User: A glutamate stands out among the mostly small, uncharged residues of this site on a CcmA-like cell shape protein from Methanomicrobiales. How do replacements in a nanobody against it fare?

Target: MARMARVIQKGSTFYAPKGAYYEGNVRIDGDFIVPARTHFWGRLVVTGRLELGKKSSVALDVECGSAIIGSHARIKGPLVSAGDVSLLDHCVVYTVTAGGKVMLRPDVHVGDVTSADTIIVHGKVKSGKLTGKSMKVLGN

Starting nanobody: QVQLQESGGGLVQPGGSLRLSCAASGTTVSSSLMGWYRQAPGKERELVASITPSGSTYYAESVEGRFTISRDNVKNTLYLQMNSLKPEDTAMYYCRDLFRGSWGQGTQVTVSS

Computed backbone of the complex, before any changes:
Amino acid sequence: MARMARVIQKGSTFYAPKGAYYEGNVRIDGDFIVPARTHFWGRLVVTGRLELGKKSSVALDVECGSAIIGSHARIKGPLVSAGDVSLLDHCVVYTVTAGGKVMLRPDVHVGDVTSADTIIVHGKVKSGKLTGKSMKVLGN
Amino acid sequence: QVQLQESGGGLVQPGGSLRLSCAASGTTVSSSLMGWYRQAPGKERELVASITPSGSTYYAESVEGRFTISRDNVKNTLYLQMNSLKPEDTAMYYCRDLFRGSWGQGTQVTVSS
Repeated sequence: MARMARVIQKGSTFYAPKGAYYEGNVRIDGDFIVPARTHFWGRLVVTGRLELGKKSSVALDVECGSAIIGSHARIKGPLVSAGDVSLLDHCVVYTVTAGGKVMLRPDVHVGDVTSADTIIVHGKVKSGKLTGKSMKVLGN
Repeated sequence: QVQLQESGGGLVQPGGSLRLSCAASGTTVSSSLMGWYRQAPGKERELVASITPSGSTYYAESVEGRFTISRDNVKNTLYLQMNSLKPEDTAMYYCRDLFRGSWGQGTQVTVSS
């Protein structure tokens, strides 16, 4: 039984309800806060800031204004961001292209990453080619 | 071959407005991650504003509320409307197609009394 849950709006920010499951494509015109373990089976487009909760998943592409991707989250397609992207610990993301900075936390697995600015790598990551204006590698 | 041609820069008083244009060929503006970047004398190039294919946007904190990125898909042109200009906005402004890695040659914006 696949039913797209509605979103909750508070001001210019939208929230997915706890335990939400989205079968089709989702577009949010604003900021979008997604709790843990929320699953998207289509594309996810967020015109503002995306906060994707831990252990959440997106089966296709993500486009956003900026993103914080929660620990252990999985994005099977490209993540394209107008601004900054942070991939928290243990994320698995196909590729990242960002107009701003990209931060990769420990144990992230990602393909190619392109940033027009700095790529910051914390600890060990598994990645494809990293292309940025500059690169910072930080321990522990 | 991607070509990006910026225009619309100039000298303006504080509080004034300018609209920058970036005419593109060899790429489709609506299908790429497009951005405006600027470089002030003695400073590194920085992101000002950008727009994704689906219309998601980002603005640097220093320009939010004053600058607006937009595009005209028929003219294949990217725009930056700059209002309430400040001397700190003085810089060479560049258009970029991030999917292709291409840069324009830049247009100078000078904000001075």

Advisor: Every structure here, and every rise, fall or tie in binding, is a computed estimate rather than a measurement. Numbering runs sequentially along each chain, with no antibody scheme. The glutamate is target E63, which faces the nanobody's CDR2. Each mutant is built on and compared with the baseline, the best design so far.

User: Is S50V, in CDR2, a tighter or looser binder?

Advisor: Much looser, by prediction. S50 lies against target A82 and hydrogen-bonds to its backbone. Valine cannot make that bond and adds bulk, which may be why no reliable complex emerges.

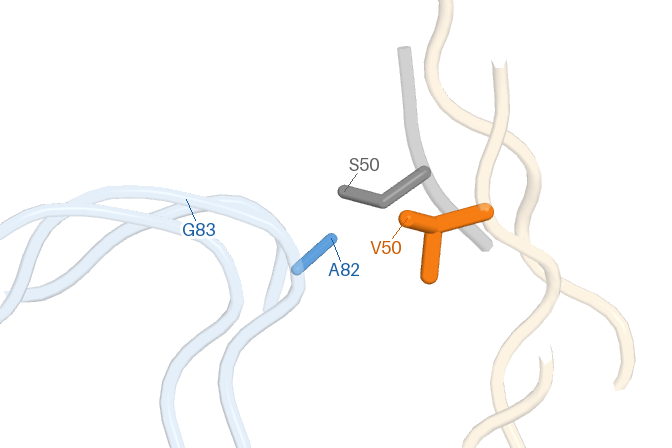
S50V beside target A82 and G83, with the old side chain gray, the new orange and the target blue. Only one of the repeated predictions is pictured each time, with dashes for its possible hydrogen bonds; some don't hold up in repeat predictions, and the text doesn't count them.

User: Does T52K/L98I gain or lose affinity?

Advisor: It loses a great deal of predicted affinity. T52 in CDR2 hydrogen-bonds to target E63 and touches V80 and A82, while L98 in CDR3 covers target T97, A98 and A116. Lysine might seem to suit a glutamate, but the mutant has no dependable pose, and neither replacement can be blamed alone.

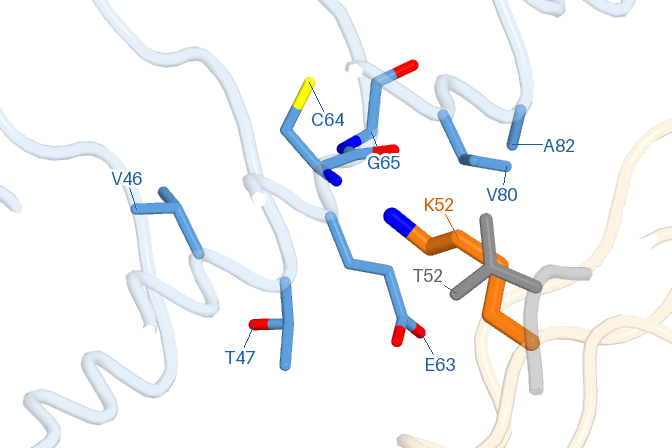
T52K with target E63, V80, A82 and their neighbours.

User: Is S50I/F99W worth synthesizing for tighter binding?

Advisor: No, it is expected to bind far worse. The bond from S50 to target A82 is gone, as is the fit of CDR3's F99 against target V80 and T97. The nanobody docks differently, with I50 grazing target R105 and W99 on a patch including V85, M103 and I120.

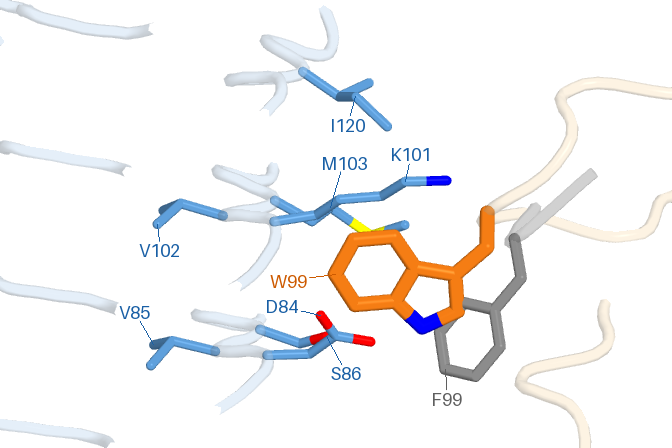
F99W with target V85, M103, I120 and nearby residues, the old binder overlaid on the mutant's pose.

User: What is the verdict on F99Q?

Advisor: Strongly unfavourable in the prediction. Glutamine only brushes target V80 and T97, and the backbone bond from binder T57 to target T47 disappears. The flat, nonpolar ring probably steadies the wider interface.

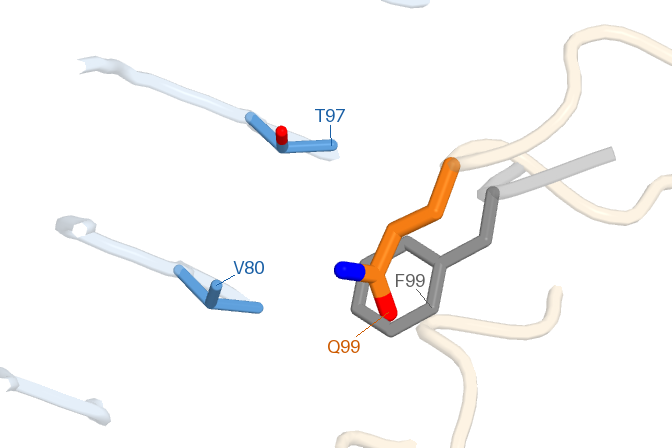
F99Q with target V80 and T97.

User: Does T52L weaken the interaction?

Advisor: Yes, the modelled interaction weakens. Leucine touches target V80, S81 and A82 but has no hydroxyl for E63, and binder L33 shifts off target T97 and A98. The added nonpolar surface apparently fails to repay those losses.

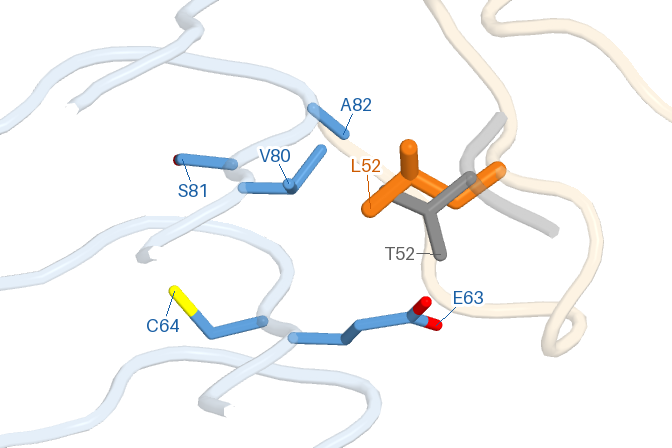
T52L with target E63, C64, V80, S81 and A82.

User: Is F99D tighter or looser?

Advisor: Far looser, as computed. Aspartate hardly reaches target T97 and leaves V80, while binder L98 slips off target T97 and A98. A short, charged group seems a poor cover for this patch.

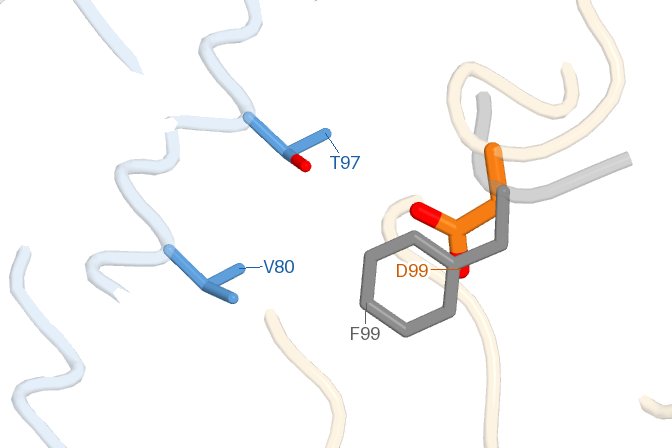
F99D with target V80 and T97.

User: Does S56D, in CDR2, gain or lose affinity?

Advisor: Predicted affinity drops sharply, with no trustworthy pose. S56 hydrogen-bonds to the backbone of target V46 and nestles against T47 and C64. A carboxylate here may be costly to bury, especially near target E63.

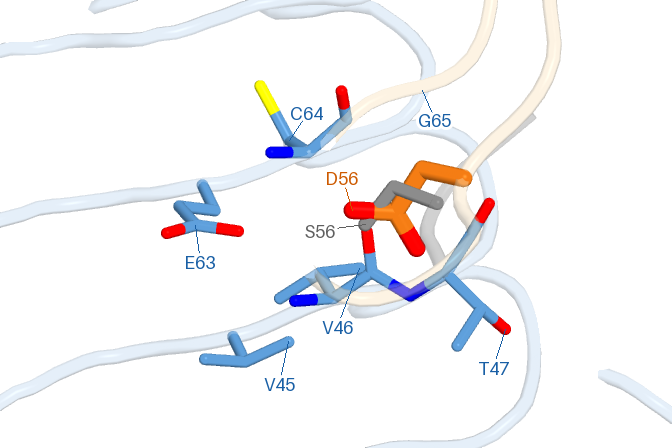
S56D with target V46, T47, E63, C64 and their neighbours.

User: Is R96I, in CDR3, worth making?

Advisor: Yes, it is predicted to bind far better and becomes the baseline. Arginine only skims target A116 and isoleucine makes no lasting contact, though binder L98 now reaches target T114. The contacts hardly explain so large a gain; removing a long, charged side chain may help CDR3 settle.

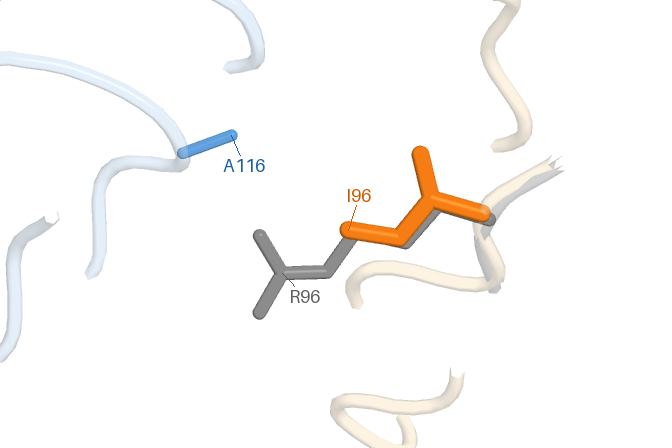
R96I with target A116.

User: How would you judge S54L, in CDR2?

Advisor: Favourable: computed binding rises, and it joins R96I in the baseline. Serine's side-chain bond to target E63 goes, but the backbone bonds to target R27 and E63 persist. Leucine lies against V45 and E63 and also reaches target R43, so the extra packing plausibly outweighs the lost bond.

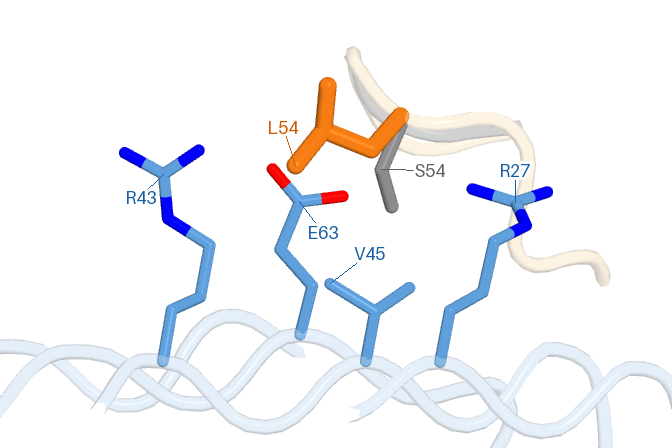
S54L with target R27, R43, V45 and E63.

User: Does P53Q, next door, weaken the interaction?

Advisor: Yes, according to the prediction. Proline rests on target E63, which glutamine scarcely meets. Binder R45 gains a bond to the backbone of target A116, but losing proline's fit and rigidity probably matters more.

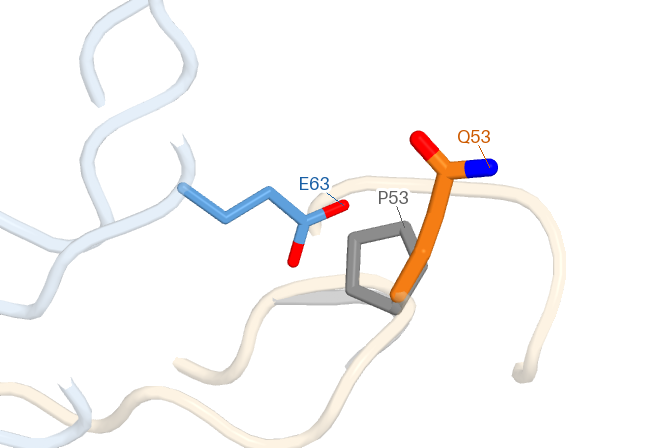
P53Q with target E63.

User: Is Y58F, at the end of CDR2, tighter or looser?

Advisor: Neither; predicted affinity roughly matches the baseline, which keeps tyrosine. Both rings lie on target A82 and G83, so the hydroxyl appears dispensable.

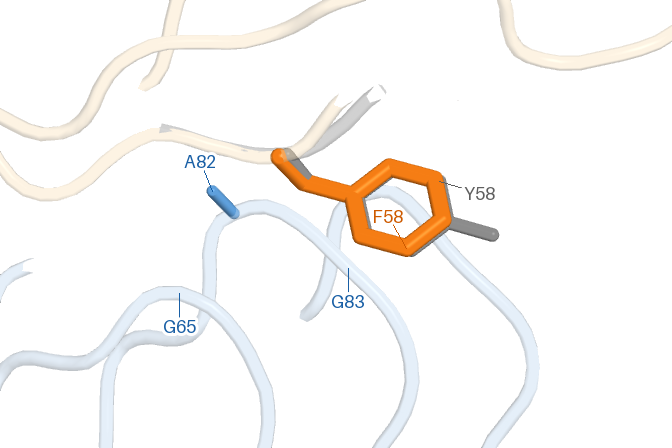
Y58F with target G65, A82 and G83.

User: Does L33Y, in CDR1, gain or lose affinity?

Advisor: It loses heavily in the prediction, and no convincing complex forms. Leucine fits against target T97 and A98, where there is probably too little room for tyrosine.

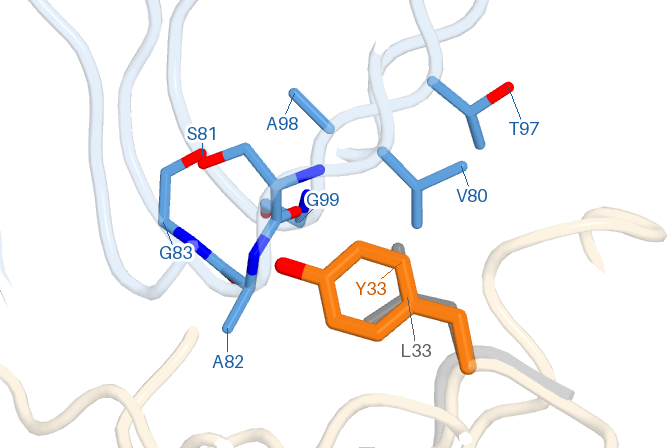
L33Y with target T97, A98 and nearby residues, the mutant overlaid on the baseline's pose.

User: Is S56V/L98V worth synthesizing?

Advisor: Likely so: it is expected to bind better, and both replacements enter the baseline. V56 gives up the bond to target V46 but stays on T47 and C64. V98 retains A116 but leaves T97 and A98. Binder T52 now also presses on target E63, and I96 reaches target A116, while framework E44 and R45 release target K133 and framework L47 leaves target G99. The interface may be seating differently, but neither valine can take the credit alone.

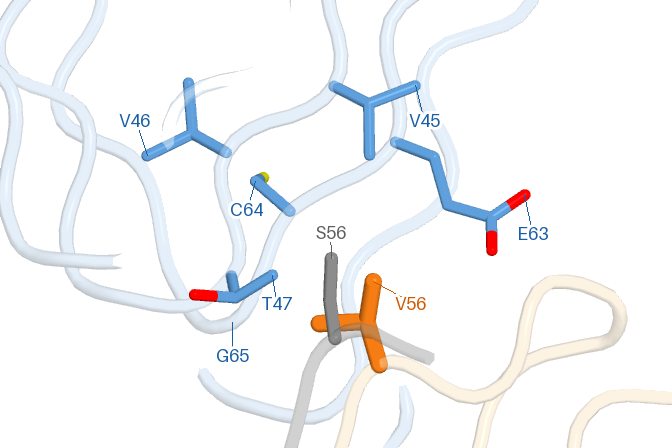
S56V with target V46, T47, C64 and their neighbours.

User: What verdict does T52H/V56L get?

Advisor: Very unfavourable, as modelled, with no credible pose. Larger residues replace both T52, bonded to target E63, and V56, set against target T47 and C64. Crowding is plausible at either position.

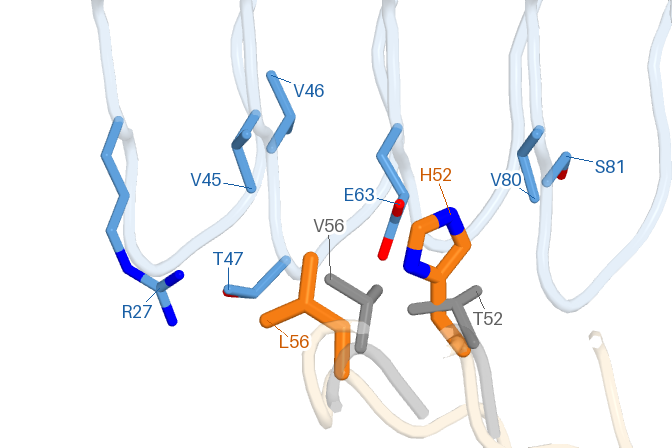
V56L and T52H with target T47, E63, V80 and nearby residues, the mutant overlaid on the baseline's pose.

User: Does V56A weaken the interaction?

Advisor: No, predicted binding is essentially unaffected, and valine stays. Alanine still touches target T47 and C64, suggesting a small side chain suffices. Binder L54 regains target R27 and V45, and binder T57 its backbone bond to target T47, while V98 loses target A116.

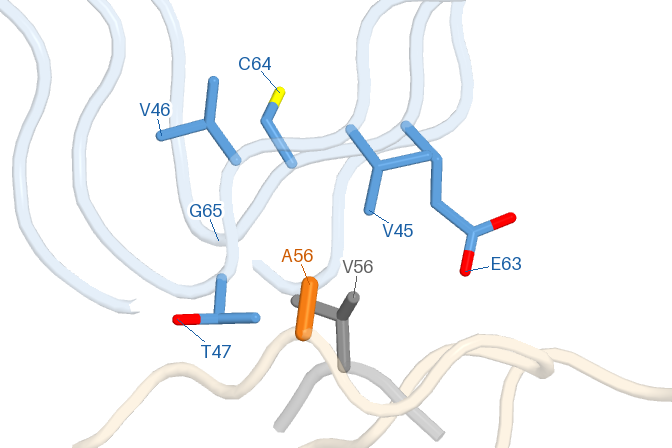
V56A with target V46, T47, C64 and their neighbours.

User: Which design comes out best, and what does this target want?

Advisor: The best is S54L/S56V/R96I/L98V, with a confidently modelled interface and far better predicted binding than the start.

Final nanobody: QVQLQESGGGLVQPGGSLRLSCAASGTTVSSSLMGWYRQAPGKERELVASITPLGVTYYAESVEGRFTISRDNVKNTLYLQMNSLKPEDTAMYYCIDVFRGSWGQGTQVTVSS

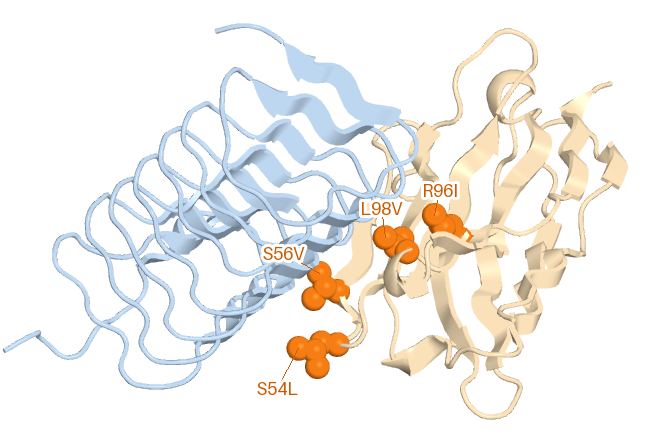
The final complex, target pale blue and nanobody pale orange, with side chains that differ from the start as orange spheres.

In CDR2, the predictions favour small hydroxyl residues at S50 and T52, bonded to the backbone of target A82 and to E63. They favour proline at 53 and leucine at 54 beside E63, a small, uncharged residue at 56 against target T47 and C64, and tyrosine or phenylalanine at 58 over target A82 and G83.

Elsewhere, they favour L33 on target T97 and A98, F99 on target V80 and T97, and isoleucine rather than arginine at 96, with V98 alongside it at target A116. Framework Y37 keeps its bond to the backbone of target G99, though no mutant tests it.

They argue against extra bulk at binder positions 33, 50 and 52, aspartate at 56, glutamine at 53, and polar or charged replacements for F99.